Side-chain substitutions in a minibinder against Csx3

The binder covers a surface of the CRISPR-associated protein Csx3, from Bacteroidota, that is assembled from helical segments and neighbouring loops. Histidines are plentiful there, interspersed with hydrophobic side chains and exposed backbone. All structures and binding outcomes described here are computed predictions, not measurements.

Target sequence: MHFELKEDEKWVVIHFEGEGIILPEELRTISPPDLVKLKLSHKGVVLSGRGPVWLYSFLTHFYHPAAFIATFDTHLNKAVVTSSHVSGFSEGDILEL

Starting binder sequence: SEAEEEERELERELRRLLRRLRRRARSEEERRAVVEIPEEEFVAVVLSEDGVEEAMRIAFLIEDEEDRYDLFDLIWRWWRFRRQ

The 84-residue binder meets this surface with its fourth and fifth helices. From the fourth, Val52 rests against target His64 and Pro65, Met56 against His85, and Phe60 against Ala67 and Val86. From the fifth, Tyr69 and Phe72 meet target His42, Asp73 hydrogen-bonds to Ser41, and Trp76 lies among Leu35, Val36, Ser41, Tyr63, Pro65 and Ala66. Further along, binder Trp79 lies against target His61, His64 and Pro65, Arg80 forms a salt bridge with Asp34, and Arg83 touches Phe62.

Every substitution is in the binder. Each mutant is built from, and compared with, the best design so far, called the reference, which is initially the starting sequence.

1. The binder bearing Glu53Asn, Phe72Tyr, Asp73Ala and Arg83Lys is predicted to underperform the reference. No reliable placement on the target emerges, so there are no new contacts to examine. Alanine cannot make the hydrogen bond from Asp73 to target Ser41, a plausible cost, but the other substitutions may also contribute.

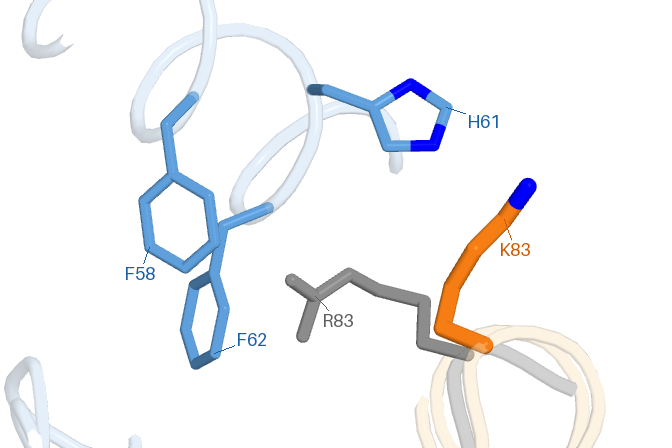
Arg83Lys beside target Phe58, His61 and Phe62, with the old side chain gray, the new one orange and target residues blue. Here and below, any dashes link polar atoms that lie close in one sampled model; the text counts only contacts that most of the models share.

2. If Met56Ser and Phe60Thr are applied, predicted binding stays about level, and the reference is retained. Ser56 still touches target His85, while Thr60 keeps Val86 but no longer reaches Ala67. Binder Arg83 also loses contact with target Phe62. This part of the fourth helix appears not to need large hydrophobic side chains.

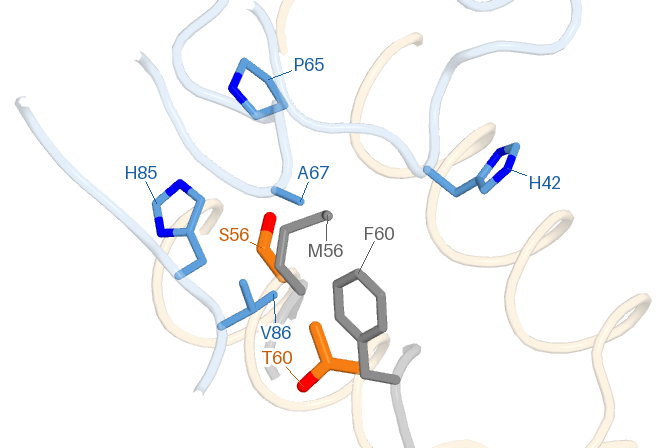
Met56Ser and Phe60Thr with target Pro65, Ala67, His85 and Val86.

3. For Trp79Gln with Arg83Ile, the computed verdict is much worse binding. The mutant has no dependable pose. In the reference, Trp79 hydrogen-bonds to the backbone of target His61 and Phe62 while lying against the rings of His61, His64 and Pro65. Glutamine can donate hydrogen bonds but lacks a broad aromatic face, which may explain the loss, although Ile83 cannot be excluded.

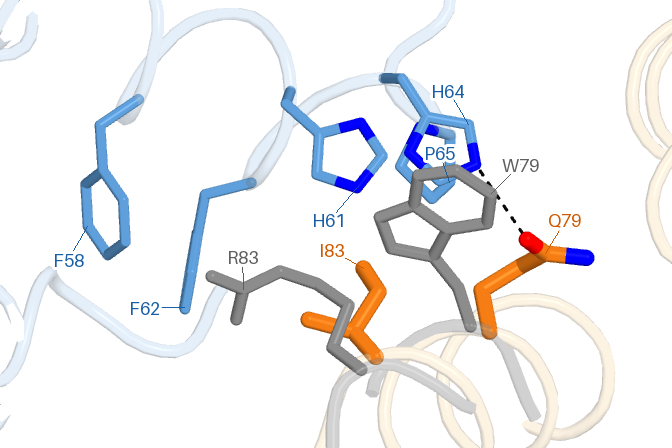
Trp79Gln and Arg83Ile near target His61, Phe62, His64 and Pro65.

4. Once Arg80Leu and Arg83Lys are made, the modelled interaction remains much as in the reference, which stands. Leu80 gives up the salt bridge with target Asp34 and leans on Phe62, while Lys83 moves from Phe62 to a hydrogen bond with His61. Binder Glu53 and Arg77 gain contact with target His85 and Val36, respectively, and Trp79 loses its bond to the His61 backbone. The salt bridge seems dispensable, or at least replaceable.

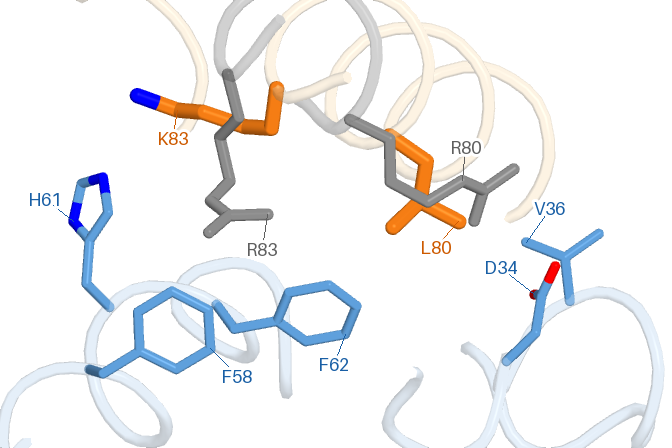
Arg80Leu and Arg83Lys with target Asp34, His61 and Phe62.

5. The predicted interaction between the target and the Asp73Glu, Trp79Phe mutant is essentially unaffected, and neither substitution is kept. Glu73 retains the negative charge but loses the bond to target Ser41 and only grazes Val36. Phe79 cannot hydrogen-bond to the target backbone, yet still covers His61, His64 and Pro65. Together with mutant 3, this suggests that the aromatic surface at position 79 matters more than its hydrogen bonds.

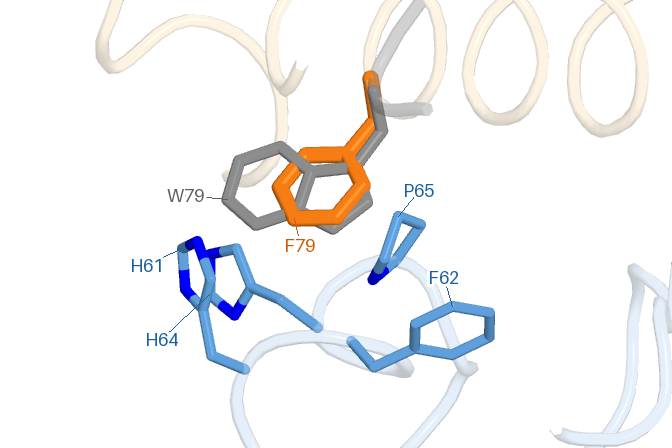
Trp79Phe beside target His61, Phe62, His64 and Pro65.

6. For the Phe72Val, Arg80Gln mutant, binding is expected to be far stronger than that of the reference. Val72 touches target Ser41 instead of His42, and Gln80 replaces the salt bridge to Asp34 with a neutral hydrogen bond. Binder Glu53 gains a hydrogen bond to target His85, while Phe60 loses Ala67 and Asp73 loses Val36. These modest exchanges do not readily explain so large a gain, and neither substitution is tested alone. Both are carried into the new reference.

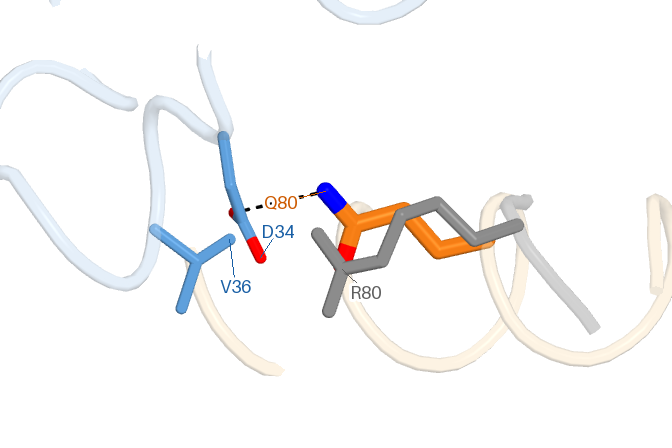
Arg80Gln with target Asp34 and Val36.

7. The binder carrying Tyr69Glu and Asp73Gln is predicted to fall short of the reference. Glu69 gives up the tyrosine's contact with target His42 and hydrogen-bonds to Ser41, while Gln73 loses its own bond to Ser41 and merely brushes it and Val36. Binder Glu53 touches target His85 without hydrogen-bonding, and Met56 gains Pro65. Since Ser41 still has a partner, the cost may lie in the missing ring at 69 or the missing charge at 73.

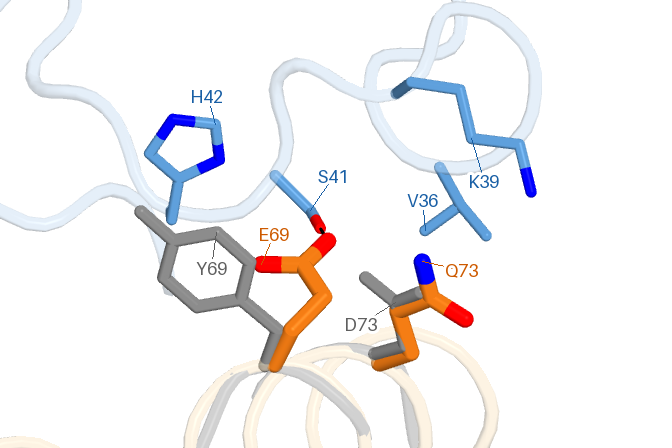
Tyr69Glu and Asp73Gln near target Val36, Lys39, Ser41 and His42.

8. If Tyr69Pro, Asp73Ala, Arg77Gln and Arg83His are introduced, predicted binding drops sharply. The complex cannot be modelled with confidence. The replaced residues meet target His42, Ser41, Val36 and Phe62, respectively, so the whole length of the fifth helix's binding face is altered. Proline, lacking a backbone amide hydrogen, may also disturb that helix.

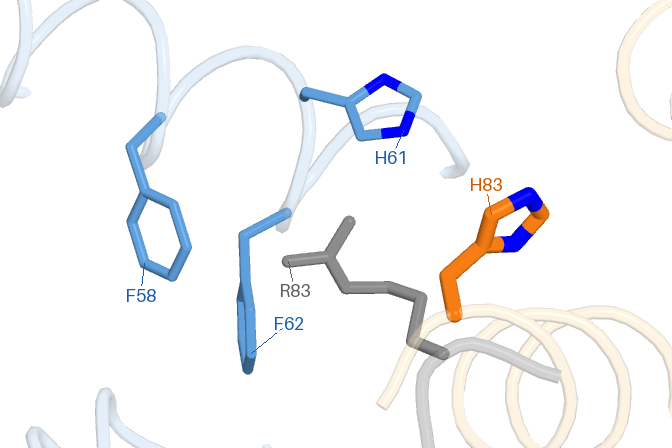
Arg83His near target Phe58, His61 and Phe62, with the mutant laid onto the reference pose.

9. With Phe60Gln and Trp76His, the computed verdict is improved binding. Gln60 maintains contact with target Val86. His76 no longer reaches Tyr63 or Ala66, but stays against Leu35, Val36, Ser41 and Pro65, keeps the hydrogen bond to the Ser41 backbone and adds one to the Pro65 backbone. With its two ring nitrogens, histidine may suit a site lined by both hydrophobic groups and exposed backbone, although Gln60 could share the credit. Binder Glu53 loses its bond to target His85. This mutant becomes the reference.

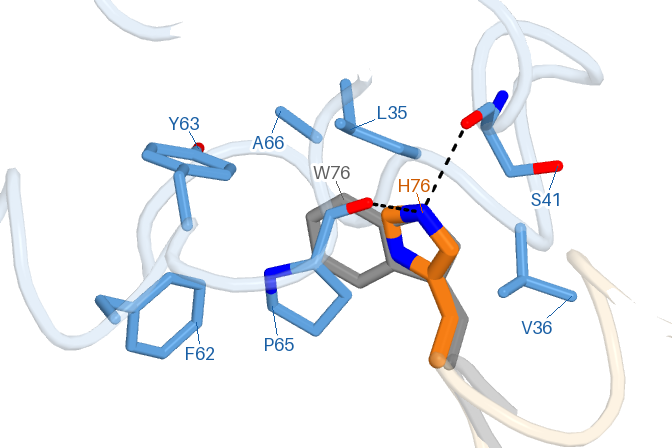
Trp76His among target Leu35, Val36, Ser41, Tyr63, Pro65 and Ala66.

10. Once Trp79Glu and Arg83Met are made, the predicted interaction is severely undermined. No trustworthy pose is obtained. Glutamate puts a charge where the indole covers target His61, His64 and Pro65, and methionine replaces the arginine beside Phe62. As in mutant 3, loss of the aromatic ring is the likelier cause, though position 83 again changes with it.

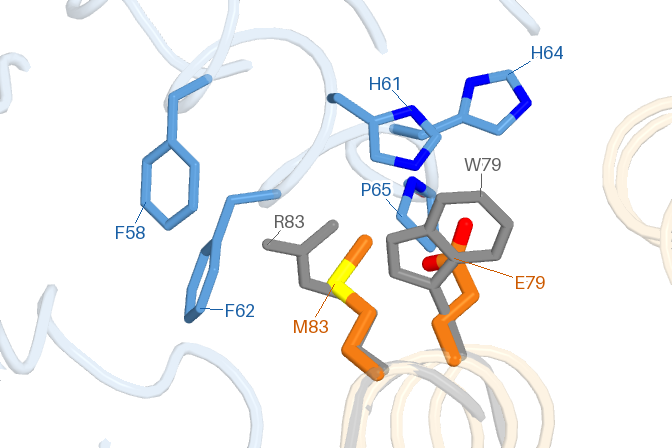
Trp79Glu and Arg83Met near target His61, Phe62, His64 and Pro65, with the mutant laid onto the reference pose.

11. The modelled interaction between the target and the Glu53Asp, Val72Tyr, Arg77Leu, Arg82Leu mutant benefits. Asp53 hydrogen-bonds to target His85, which the longer glutamate only skims. Tyr72 spans both Ser41 and His42, Leu77 gives Val36 a hydrophobic partner, and position 82 makes no lasting target contact before or after. In addition, binder Gln60 now bonds to the backbone of target His85 and Ser87, and Asp73 regains Val36. The gain may be spread across both helices. Tyr72 also appears in mutant 1, so its value may depend on its surroundings. All four substitutions enter the reference.

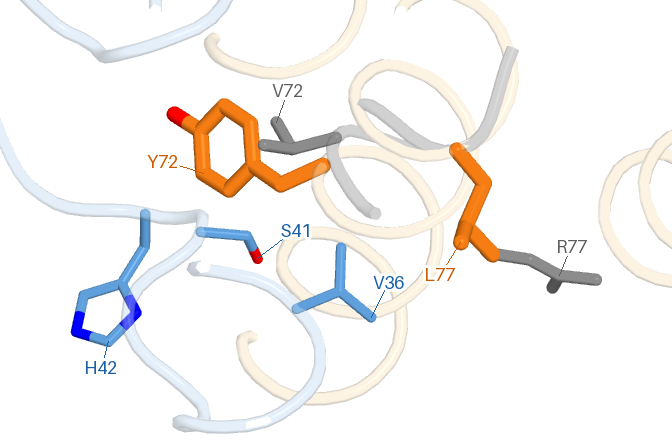
Val72Tyr and Arg77Leu with target Val36, Ser41 and His42.

12. For the Met56Phe, Tyr69Met, Ile75Leu, Arg83Ile mutant, we would expect weaker binding than for the reference. Phe56 extends from target His85 to Pro65, Ala66, Ala67 and Val86, Met69 keeps His42, Leu75 remains marginal to Pro65, and Ile83 adds His61 to Phe62. However, binder Gln60 loses Val86 and its bond to the His85 backbone, and Val52 shifts from target His64 to His85. The phenyl ring may crowd its neighbours, so that broader contact brings no advantage. Because Ile83 is compatible with a defined pose here, suspicion in mutant 3 falls more firmly on Gln79.

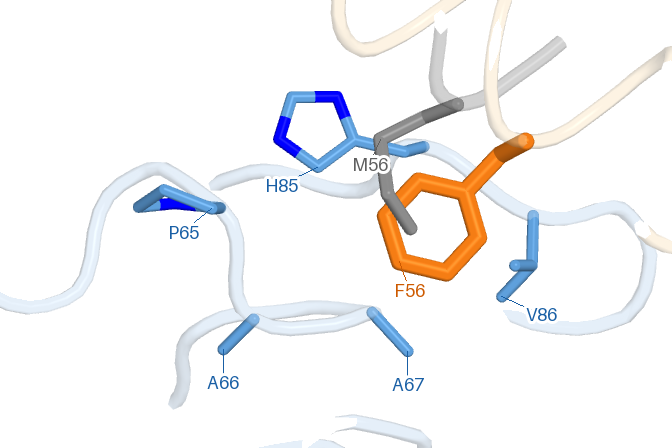
Met56Phe with target Pro65, Ala66, Ala67, His85 and Val86.

13. The binder bearing Met56Gln and Tyr72Gly is predicted to perform far below the reference. Gln56 keeps target His85 and adds a hydrogen bond to the Pro65 backbone, but Gly72 loses His42 and scarcely reaches Ser41. Binder Gln60 also loses its bonds to the backbone of His85 and Ser87. Glycine both empties the space that tyrosine fills and tends to destabilize helices, either of which could contribute.

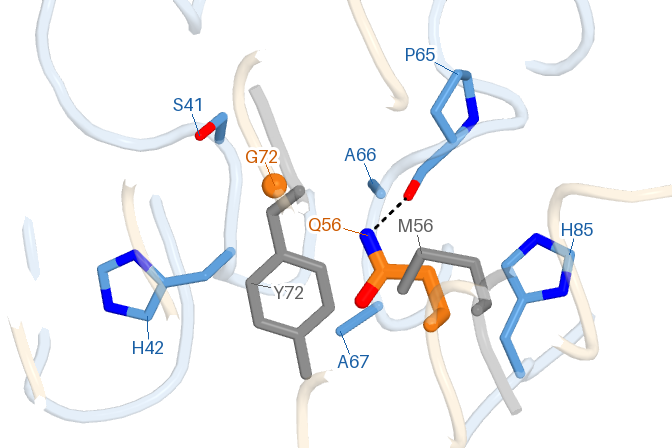
Met56Gln and Tyr72Gly near target Ser41, His42, Pro65 and His85.

14. If Tyr69Glu and Trp79Arg are applied, computed binding falls steeply. The binder's position becomes uncertain. Both the ring against target His42 and the ring against His61, His64 and Pro65 give way to charged groups. Neutral, acidic and now basic polar residues at 79 all accompany large losses, which points to a need for a hydrophobic ring rather than a particular charge.

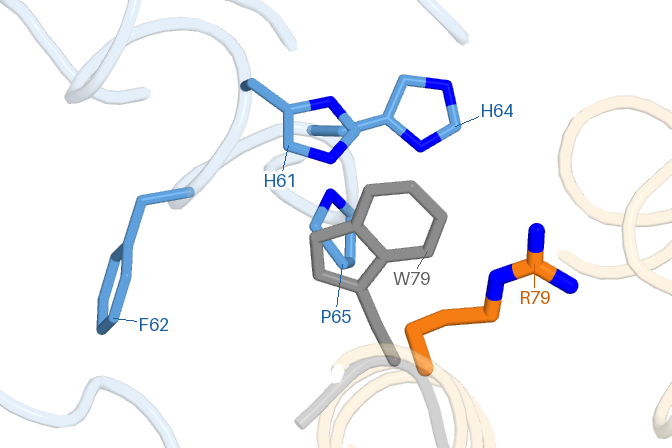
Trp79Arg beside target His61, Phe62, His64 and Pro65.

15. For Tyr69Asn with His76Leu, the predicted verdict is worse binding. Asn69 still touches target His42, and Leu76 still meets Leu35, Val36, Ser41 and Pro65. The hydrogen bonds to the Ser41 and Pro65 backbone disappear, however, because leucine has no polar side-chain atoms. Filling this site is probably not sufficient, although the smaller residue at 69 may also carry a cost.

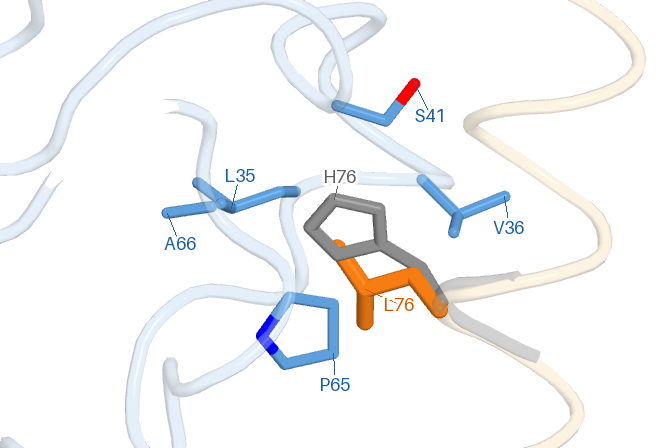
His76Leu among target Leu35, Val36, Ser41, Pro65 and Ala66.

16. Once Val52Pro and Met56Gln are made, the modelled interaction is weakened. Pro52 preserves the contacts with target His64 and Pro65, Gln56 again bonds to the Pro65 backbone, and binder Asp53 gains a bond to His64. Meanwhile, binder His76 loses its bond to Pro65, and Gln60 its bond to Ser87. Gln56 may disturb the existing hydrogen-bond network, and proline may strain the helix. The smaller loss than in mutant 13 is consistent with an added penalty from Gly72 there.

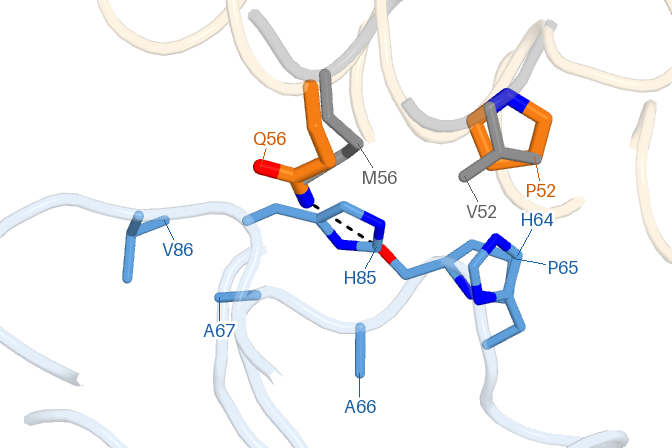
Val52Pro and Met56Gln with target His64, Pro65 and His85.

17. The predicted interaction between the target and the Val52Leu, Tyr72Trp, Asp73Leu, Arg83Tyr mutant suffers greatly. No convincing bound arrangement is found. Leu52 and Trp72 add bulk where the reference meets target His64, Pro65, Ser41 and His42, Leu73 removes the acid that bonds to Ser41, and Tyr83 brings a ring to the position beside Phe62. Crowding and lost polarity are both plausible causes, but cannot be separated.

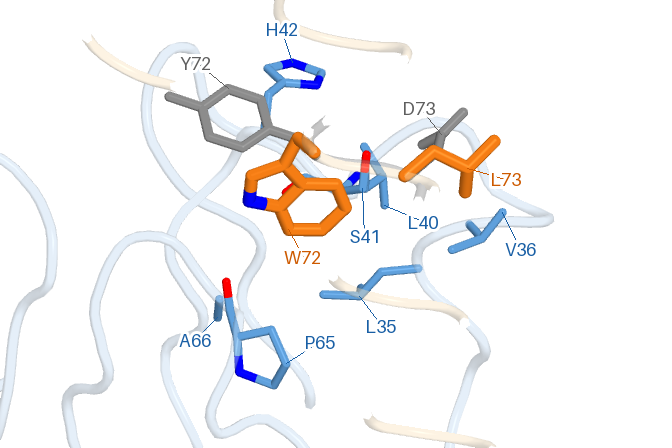
Tyr72Trp and Asp73Leu near target Val36, Ser41 and His42, with the mutant laid onto the reference pose.

The best design overall is mutant 11, which differs from the start by Glu53Asp, Phe60Gln, Phe72Tyr, Trp76His, Arg77Leu, Arg80Gln and Arg82Leu. Its interface is modelled with confidence, and it is predicted to bind far better than the starting binder.

Final binder sequence: SEAEEEERELERELRRLLRRLRRRARSEEERRAVVEIPEEEFVAVVLSEDGVDEAMRIAQLIEDEEDRYDLYDLIHLWWQFLRQ

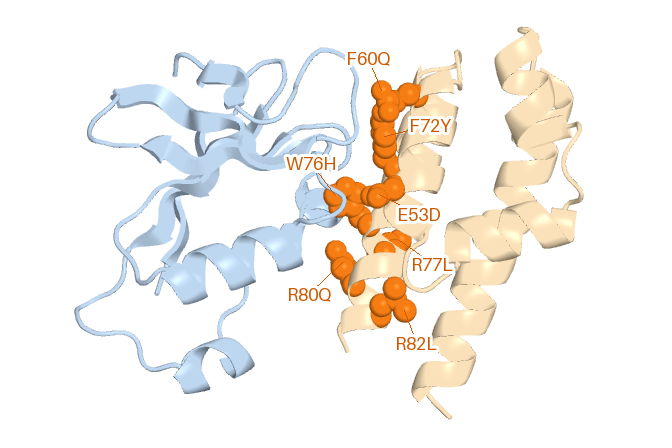
The final complex, with the target pale blue, the binder pale orange and the side chains that differ from the start as orange spheres.

Although substitutions always come in groups, the predictions favor a consistent arrangement. On the fifth helix, binder position 79 calls for an aromatic ring, tryptophan or phenylalanine, against target His61, His64 and Pro65. Position 76 is best served by histidine, which both fills the site beside Leu35 and Val36 and bonds to the Ser41 and Pro65 backbone. Around target Ser41 and His42, the favored combination is tyrosine at 69 and 72 with an acid at 73. Leucine at 77 meets Val36, neutral glutamine at 80 suffices for Asp34, and arginine remains at 83 beside Phe62. On the fourth helix, the predictions favor valine at 52, methionine at 56, and polar partners for the target's His85 loop, namely aspartate at 53 and glutamine at 60.

They disfavor polar or charged replacements for the ring at 79, removal of Tyr69 or of the acid at 73, leucine at 76, glycine or tryptophan at 72, phenylalanine or glutamine at 56, and proline in either helix. Added contacts appear to be of little use on this surface when they displace existing hydrogen bonds to the target backbone.